The target was a toxin from Actinomycetes.

Target sequence: MSFFDDDTAQPEEDFDRIEVDMTIKASVEDVWGIVAEPGWWVNDGPVGDHEVTRDEHGYYRVNDPEAGEWLVEKGDEDPMDIVSFRWYPLASDELPEDASTSIEISLSEEGSGIAVHVEESGFSAIAEDDASARSICEDELAMWEVALAAVKAHLEA

Starting minibinder sequence: SVRLLKKRRRLYVKQGMLKRQIDEGRDKLENGKEVSIEQLEKAIRTHEIITELIEEVSEAIEEEENQ

Modelled complex:
Amino acid sequence: MSFFDDDTAQPEEDFDRIEVDMTIKASVEDVWGIVAEPGWWVNDGPVGDHEVTRDEHGYYRVNDPEAGEWLVEKGDEDPMDIVSFRWYPLASDELPEDASTSIEISLSEEGSGIAVHVEESGFSAIAEDDASARSICEDELAMWEVALAAVKAHLEA
Amino acid sequence: SVRLLKKRRRLYVKQGMLKRQIDEGRDKLENGKEVSIEQLEKAIRTHEIITELIEEVSEAIEEEENQ
């Protein structure tokens, strides 16, 4: 239950980083239109609208009625290829950098569809200890699998 | 549920921040530097509360998984 980075037994797993992949049978434009949006993964369940506003410091405030408010910083992007985010689970003007994680989402062709690759990292810096970092990794893997499955279901419908 | 997982993430972030505050305060005491004992004690108490909340959320997550 506490496995991250893959589903096979691996020695000395790194609790700072996770990777998730999902192949979606849709155009790159349709996939990009969702995954390049700040905070698209905040949804609980099917793909839906979020209230997204920019605050006075330029961060995206993403509000989901079920999941609450989140703070996202959008980094560099190369359209249809790769986008980066920094995710702050707390809405706070005093968030230190180590209170956030880095997210990178990249797209590539795979067969007749688009492979979506998600990396999230920085858990070691925000966690109190190794056990907490492991738990956060497990939670985040489960979250990304649900989020990507929802996008897949939406676009392939 | 993802809602409970996100709640646990928020608590873990607070727990880690408080741990680092506490460690810094203890280091200052050991090195004879100025530190507010009152603020350090408050951080320790808050850290204990956050830890208990994590346990409660973790139990709720386990209950969902057992249904």
């Amino acid at each position: 239950m506490s496995f991250f980075d893959d589903d096979t037994a691996q020695p000395e797993e790194d609790f700072d980083r996770i990777e998730v992949d999902m192949t979606i049978k849709a155009s790159v434009e349709d996939v990009w239109g969702i995954v390049a949006e700040p905070g698209w993964w905040v949804n609980d369940g099917p793909v839906g609208d979020h209230e997204v506003t920019r605050d006075e410091h330029g961060y995206y405030r993403v509000n989901d009625p079920e999941a609450g408010e989140w703070l996202v910083e959008k980094g560099d992007e190369d359209p249809m290829d790769i986008v980066s985010f920094r995710w702050y689970p707390l809405a706070s003007d005093e968030l230190p950098e180590d209170a956030s994680t880095s997210i990178e989402i990249s797209l590539s062709e795979e067969g007749s569809g688009i492979a979506v690759h998600v990396e999230e990292s920085g858990f070691s810096a925000i966690a109190e200890d190794d056990a907490s970092a492991r738990s956060i990794c497990e939670d985040e893997l489960a979250m990304w699998e649900v989020a990507l499955a929802a996008v897949k279901a939406h676009l392939e419908a | 549920s993802v809602r409970l997982l996100k709640k646990r993430r928020r608590l873990y972030v607070k727990q880690g921040m408080l741990k680092r505050q506490i460690d810094e305060g203890r280091d200052k005491l050991e090195n004879g530097k100025e530190v507010s004992i009152e603020q350090l004690e408050k951080a320790i108490r808050t850290h204990e509360i956050i830890t208990e909340l994590i346990e409660e959320v973790s139990e709720a997550i386990e209950e969902e998984e057992n249904q």

All structures, and the effect of every change on binding, were predicted computationally rather than measured.

## Design 1: E65Y

The binder change E65Y left predicted affinity essentially unchanged. Position 65 lay in the binder's second helix, where neither glutamate nor tyrosine made persistent contact with the target. This probably explained why exchanging a charge for an aromatic ring mattered so little. The starting sequence remained the parent sequence, the best so far and the basis for the next design.

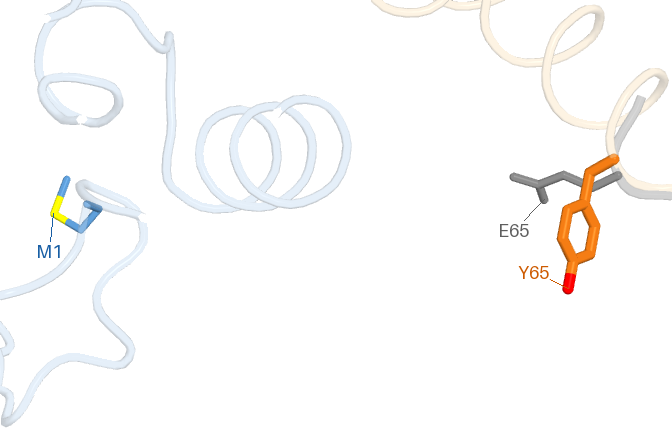
E65Y with target Met1, showing the old side chain in gray, the new one in orange and the target residue in blue. Only one of the repeated predictions is pictured each time, with dashes for its possible hydrogen bonds; a bond that most other predictions lack is treated as absent in the text.

## Design 2: Q15Y

Predicted affinity decreased sharply with Q15Y, in the binder's first helix. Gln15 had rested against target Glu128, but with tyrosine in its place the binder could no longer be positioned reliably on the target. The ring may have been too bulky for this site, although the uncertain structure could not confirm that. The change was discarded.

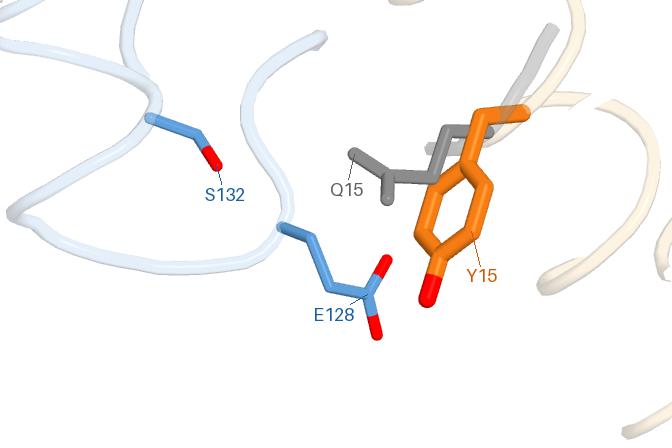
Q15Y with target Glu128 and Ser132.

## Design 3: R9Y

R9Y, also in the first helix, was predicted to boost binding. Arg9 had lain against target Trp87, Pro89 and Glu140, hydrogen-bonded to Thr101 and formed salt bridges with Glu120 and Glu140. Tyrosine gave up those polar bonds but kept the packing and extended it to target Trp70, Ile126 and Ile136. This largely nonpolar patch appeared to suit a ring better than a charged group, even though binder Arg20 also lost its salt bridge to target Asp98. R9Y entered the parent sequence.

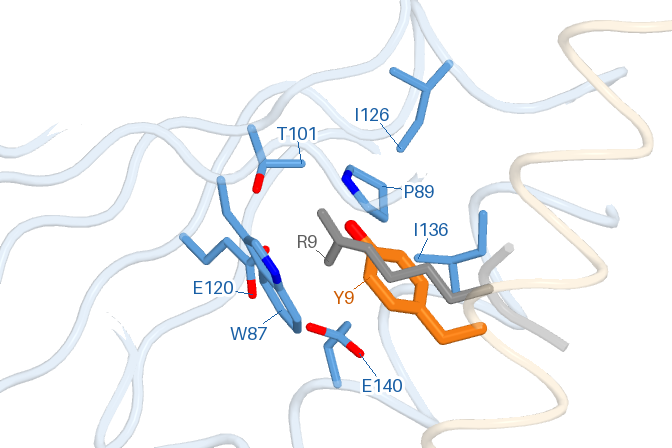
R9Y with target Trp87, Pro89, Thr101, Glu120, Ile126, Ile136 and Glu140.

## Design 4: K19E

The charge reversal K19E was expected to reduce affinity and was not kept. Both side chains touched target Glu128 from the first helix, so the likely cost was placing one carboxylate near another. New contacts elsewhere did not compensate: binder Lys6 hydrogen-bonded to the backbone of target Asn43, while binder Val13 and Met17 met target Ile126 and Pro96, respectively.

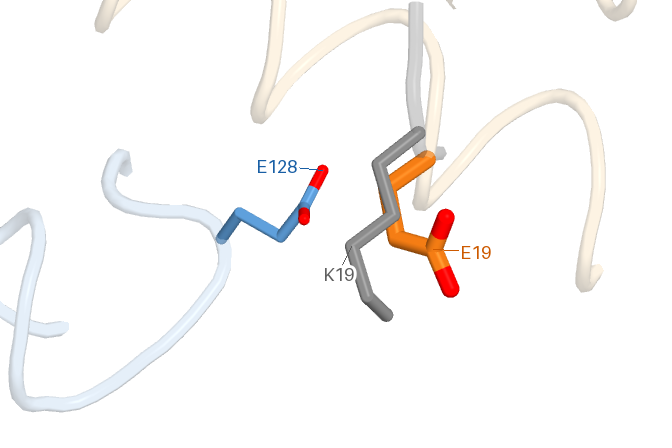
K19E with target Glu128.

## Design 5: R8M, V13A and K19Y

Together, R8M, V13A and K19Y were predicted to diminish binding greatly. In the parent sequence, Arg8 formed a salt bridge with target Asp139, Val13 sat against target Pro89 and Leu90, and Lys19 touched target Glu128. The variant had no dependable binding arrangement. Removing a charge pair and shrinking a nonpolar side chain were plausible causes, but the effects could not be separated. None of the changes was retained.

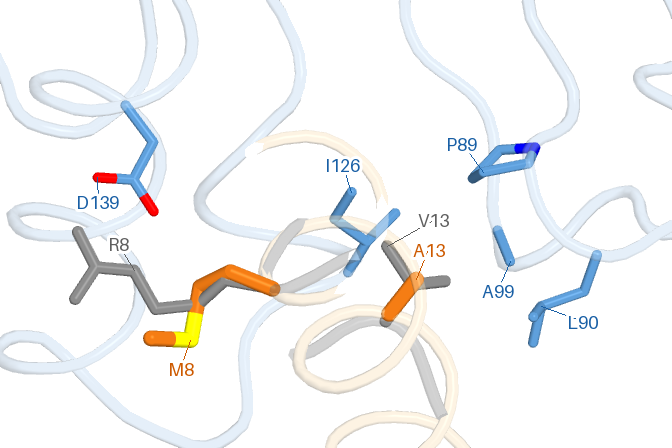
V13A and R8M, with the variant superimposed on the earlier design's pose, beside target Pro89, Leu90, Ala99, Ile126 and Asp139.

## Design 6: V2E, R8K and R20H

Combining V2E, R8K and R20H caused a large decrease in predicted affinity. The binder sat differently on the target, and its positions 2 and 8, formerly in contact with target Val146 and Asp139, no longer engaged consistently. Arg20 had hydrogen-bonded to the target backbone at Ala125 and Ile126. His20 kept the Ala125 bond, made another to Asp98 and packed against target Asp98, Ala99, Ala125 and Ile126. These contacts apparently could not offset the losses near the start of the helix, and the parent sequence was kept.

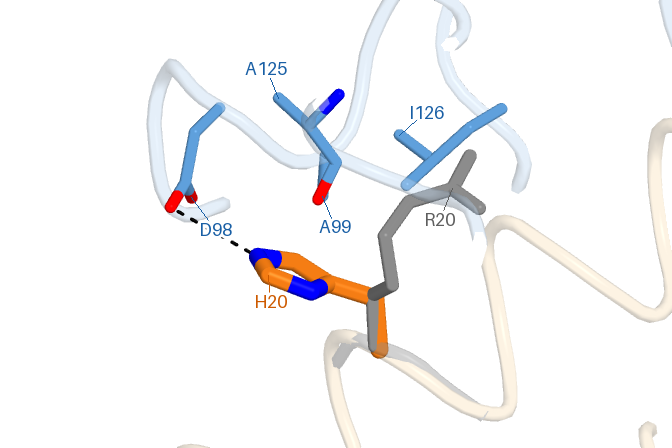
R20H, with the old binder superimposed on the new pose, beside target Asp98, Ala99, Ala125 and Ile126.

## Design 7: R8N, V13L and R20P

The set R8N, V13L and R20P was expected to reduce affinity severely and was dropped. No trustworthy placement of the binder emerged. Asparagine lacked the charge that had paired Arg8 with target Asp139, and leucine added bulk where Val13 had met target Pro89 and Leu90. Proline could not reproduce the hydrogen bonds from Arg20 to the target backbone and might have distorted the helix. Any of these could have contributed.

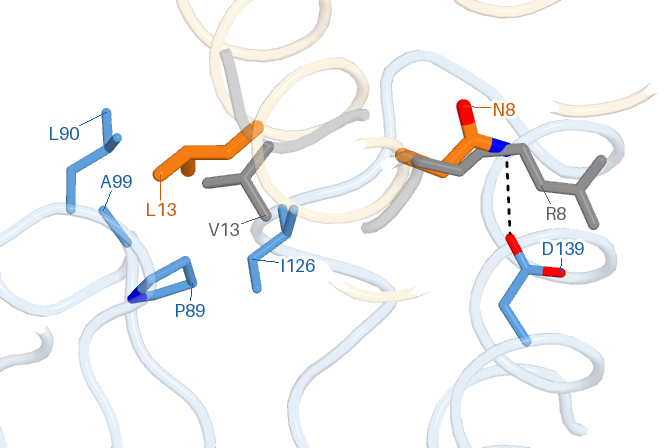
V13L and R8N with target Pro89, Leu90, Ala99, Ile126 and Asp139.

## Design 8: R8K

On its own, R8K had no appreciable effect on predicted affinity. Lysine preserved the salt bridge to target Asp139, and binder Val13 gained contact with target Ile126. Either positive side chain therefore seemed adequate, suggesting that R8K alone did not account for the decrease in design 6. The parent sequence retained Arg8.

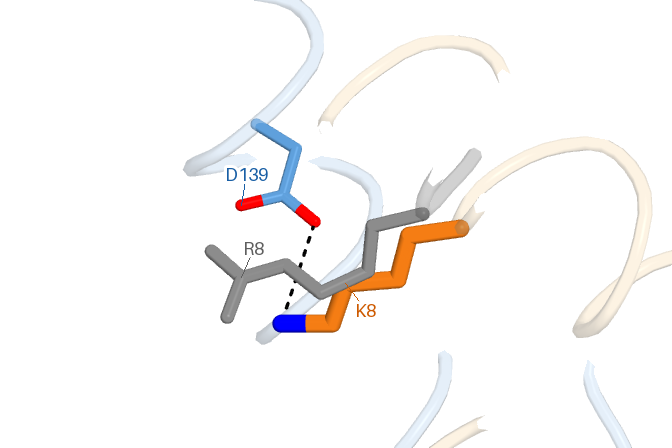
R8K with target Asp139.

## Design 9: K6Y

Predicted affinity increased with K6Y, early in the first helix. Lys6 had contacted target Val42 and Trp70, with a hydrogen bond to the Val42 backbone and a salt bridge to Asp64. Tyrosine lost those polar bonds but nestled among target Val42, Ala67, Trp70, Trp87 and Pro89 and hydrogen-bonded to the Pro89 backbone. Binder Val13 and Met17 also gained contact with target Ile126 and Ala99, respectively. The ring probably filled this tryptophan-lined site better than a flexible lysine while still offering a polar tip. K6Y joined R9Y in the parent sequence.

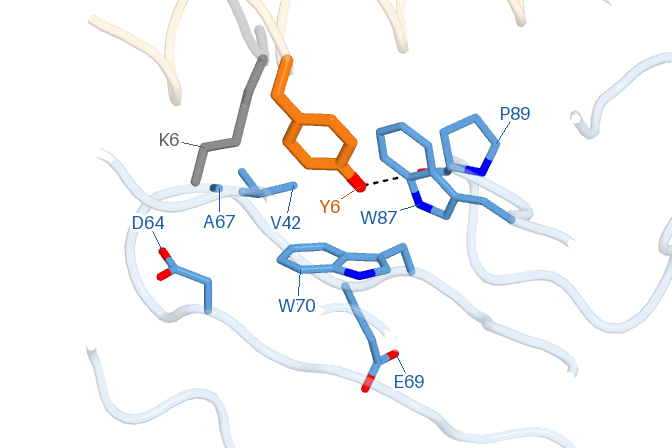
K6Y with target Val42, Asp64, Ala67, Glu69, Trp70, Trp87 and Pro89.

## Design 10: R3I

R3I was predicted to leave binding about the same. Arg3 had formed salt bridges with target Asp44, Asp64 and Glu66 and leaned against Glu66 and Ala67, whereas isoleucine simply packed against Asp44, Glu66 and Ala67. Binder Arg10 also lost its hydrogen bond to the backbone of target Ala67, and binder Met17 its contact with target Ala99. The salt bridges seemed to offer little net benefit, as often happens when water competes for charged groups. The change was not adopted at this step.

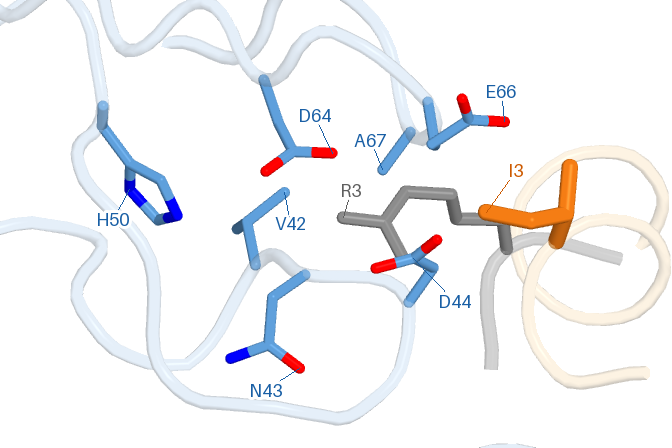
R3I with target residues including Asp44, Asp64, Glu66 and Ala67.

## Design 11: V2L, R8K and R20Q

With V2L, R8K and R20Q, predicted affinity decreased. Leu2 kept the contacts of valine with target Asp44, Met143 and Val146 but not Asn43, and Lys8 still paired with target Asp139. Arg20 had made a salt bridge to target Asp98 and hydrogen bonds to the backbone of Asp98, Ala125 and Ile126, whereas the shorter, neutral glutamine only grazed Ala125. Loss of that network was a plausible cause, although V2L could have contributed. The parent sequence stayed as it was.

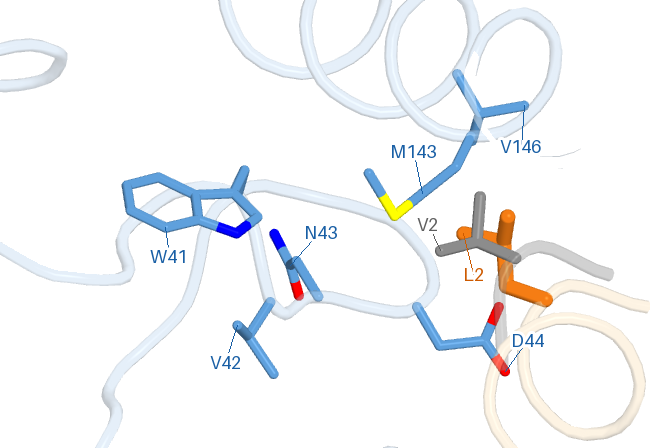
V2L with target Trp41, Val42, Asn43, Asp44, Met143 and Val146.

## Design 12: Q15Y

Q15Y, now made in the parent sequence carrying Tyr6 and Tyr9, was again predicted to diminish binding greatly. Tyr15 lay against target Glu128 as glutamine had, but His47 in the binder's second helix lost its hydrogen bond to that residue. Binder Tyr12 also lost contact with target Ser132. The larger side chain thus appeared to disturb its neighbors' interactions without adding any of its own. Gln15 was retained.

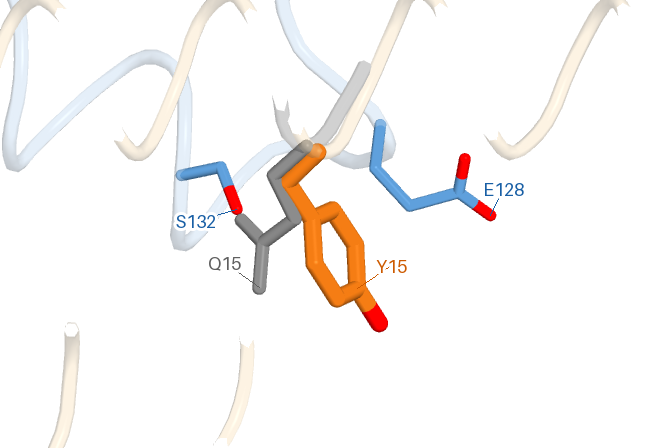
Q15Y beside target Glu128 and Ser132.

## Design 13: R3K, Y12F and R20Q

R3K, Y12F and R20Q were jointly expected to reduce affinity and were not carried forward. Of the salt bridges made by Arg3, lysine kept only that to target Asp64. Phe12 preserved the packing against target Ser132, Ser135 and Ile136 but lacked the hydroxyl that had bonded to Ser135. Gln20 retained only a hydrogen bond to the backbone of target Ala125, and binder Val13 lost contact with target Ile126. Because position 3 had tolerated losing its salt bridges in design 10, the polar losses at positions 12 and 20 were the likelier causes.

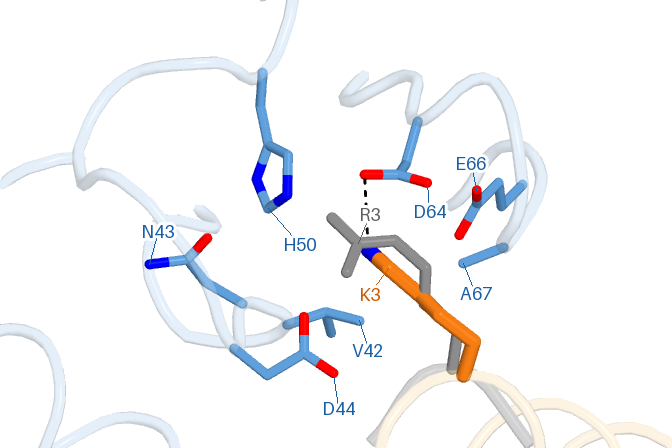
R3K with target residues including Asp44, Asp64, Glu66 and Ala67.

## Design 14: S1T, V2A and Y12F

The combination of S1T, V2A and Y12F decreased predicted affinity steeply. At the binder's N terminus, Thr1 brushed target Asp44, whereas serine had made no lasting contact. Ala2 touched Asp44 and bonded to it through its own backbone, but no longer reached target Asn43, Met143 or Val146. Phe12 again lacked the bond to target Ser135, and binder Arg10 and Met17 lost their links to target Ala67 and Ala99. Reduced nonpolar packing at position 2 may have compounded the missing hydroxyl, though neither change was tested alone. All three were discarded.

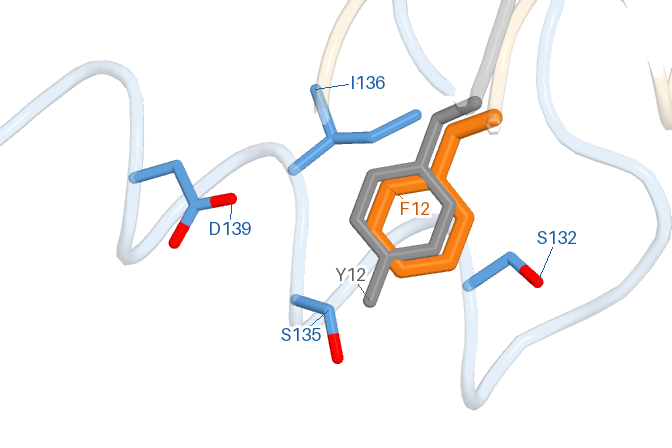
Y12F with target Ser132, Ser135, Ile136 and Asp139.

## Design 15: R3I, Y9L and R10Q

Introduced together, R3I, Y9L and R10Q were expected to enhance affinity. Ile3 gave up the arginine's salt bridges but stayed against target Glu66 and Ala67. Leu9 kept the contacts of tyrosine with target Trp87, Pro89 and Ile136 and lost that with Glu140. Arg10 had bonded to the backbone of target Ala67 and touched Pro89 and Leu90; Gln10 bonded to the Pro89 backbone instead and remained against Leu90. Binder Tyr6 gained a hydrogen bond to the backbone of target Glu69.

Since R3I alone had been neutral, the gain may have come from a better fit around target Pro89, but no single change could be credited. All three entered the parent sequence.

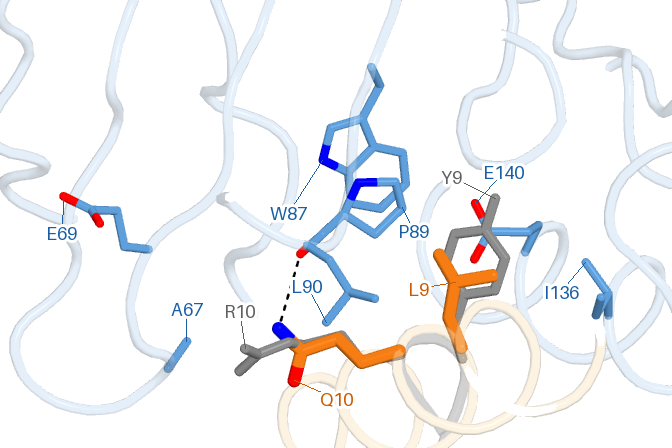
Y9L and R10Q with target Ala67, Glu69, Trp87, Pro89, Leu90, Ile136 and Glu140.

## Design 16: K19F

Predicted affinity held steady with K19F. Phenylalanine rested against target Glu128 just as lysine had. A positive charge therefore seemed unnecessary here, and the decrease with K19E more likely reflected the added negative charge than the missing lysine. The parent sequence kept Lys19.

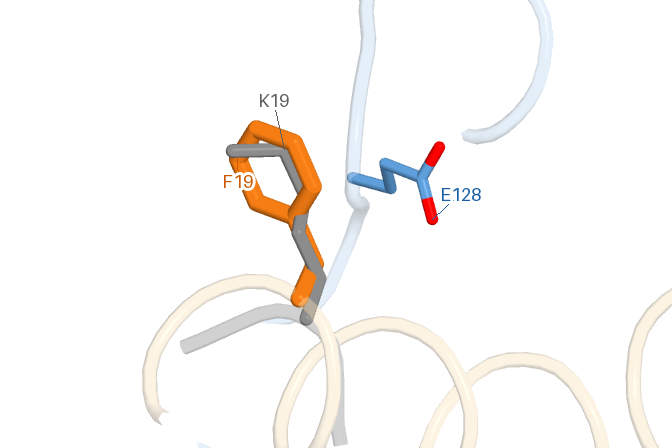
K19F with target Glu128.

## Design 17: V2Y

V2Y was predicted to diminish binding and was not retained. Tyrosine touched the same target residues as valine (Val42, Asn43, Asp44, Met143 and Val146), but the hydrogen bond from the binder backbone to Asp44 disappeared. The larger ring may have displaced the start of the helix without reaching any new partner.

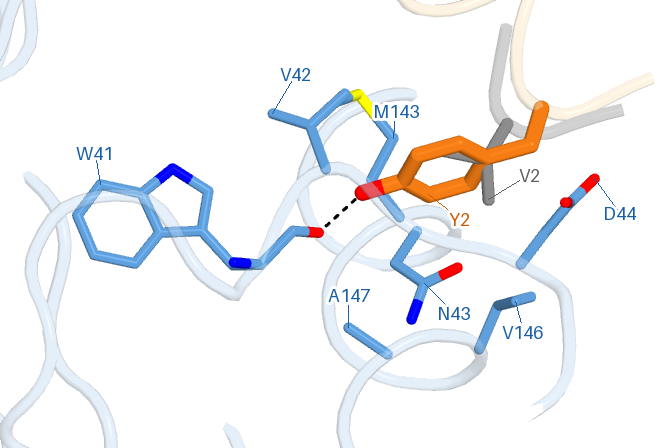
V2Y with target residues including Val42, Asn43, Asp44, Met143 and Val146.

## Final sequence and interface preferences

Design 15 was the best overall, with a predicted affinity far above that of the starting minibinder and a confidently modelled interface. It differed from the start by R3I, K6Y, R9L and R10Q.

Final sequence: SVILLYKRLQLYVKQGMLKRQIDEGRDKLENGKEVSIEQLEKAIRTHEIITELIEEVSEAIEEEENQ

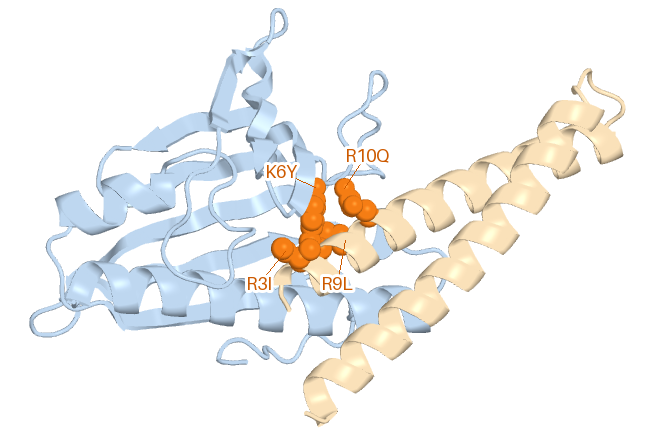
The whole final complex, with the target in pale blue, the binder in pale orange and the side chains that differ from the start as orange spheres.

The binder's first helix carried nearly all of the interface. The predictions favored uncharged side chains facing the target patch around Trp70, Trp87, Pro89 and Ile136: tyrosine at position 6, which combined packing with hydrogen bonds to the target backbone, and tyrosine or leucine at position 9. Leu9 and Gln10 were supported only as part of a combination. Nearby, binder Val13 and Met17 extended the nonpolar contact across target Leu90 and Ala99.

Around this core, the favored designs kept valine at position 2 against target Met143 and Val146, a positive charge at position 8 for target Asp139, tyrosine at position 12 for target Ser135, and arginine at position 20 for target Asp98 and the backbone of Ala125 and Ile126. The evidence against removing the last three features came only from combined changes. Binder Gln15 and His47 together engaged target Glu128. Positions 3 and 19 tolerated a nonpolar replacement, and position 65, outside the interface, accepted tyrosine.

The predictions argued against tyrosine at position 15 most clearly, and also against a negative charge at position 19 and a bulky ring at position 2. Every design that replaced Val2, Tyr12, Val13 or Arg20 had lower predicted affinity, although among those replacements only V2Y was tested alone.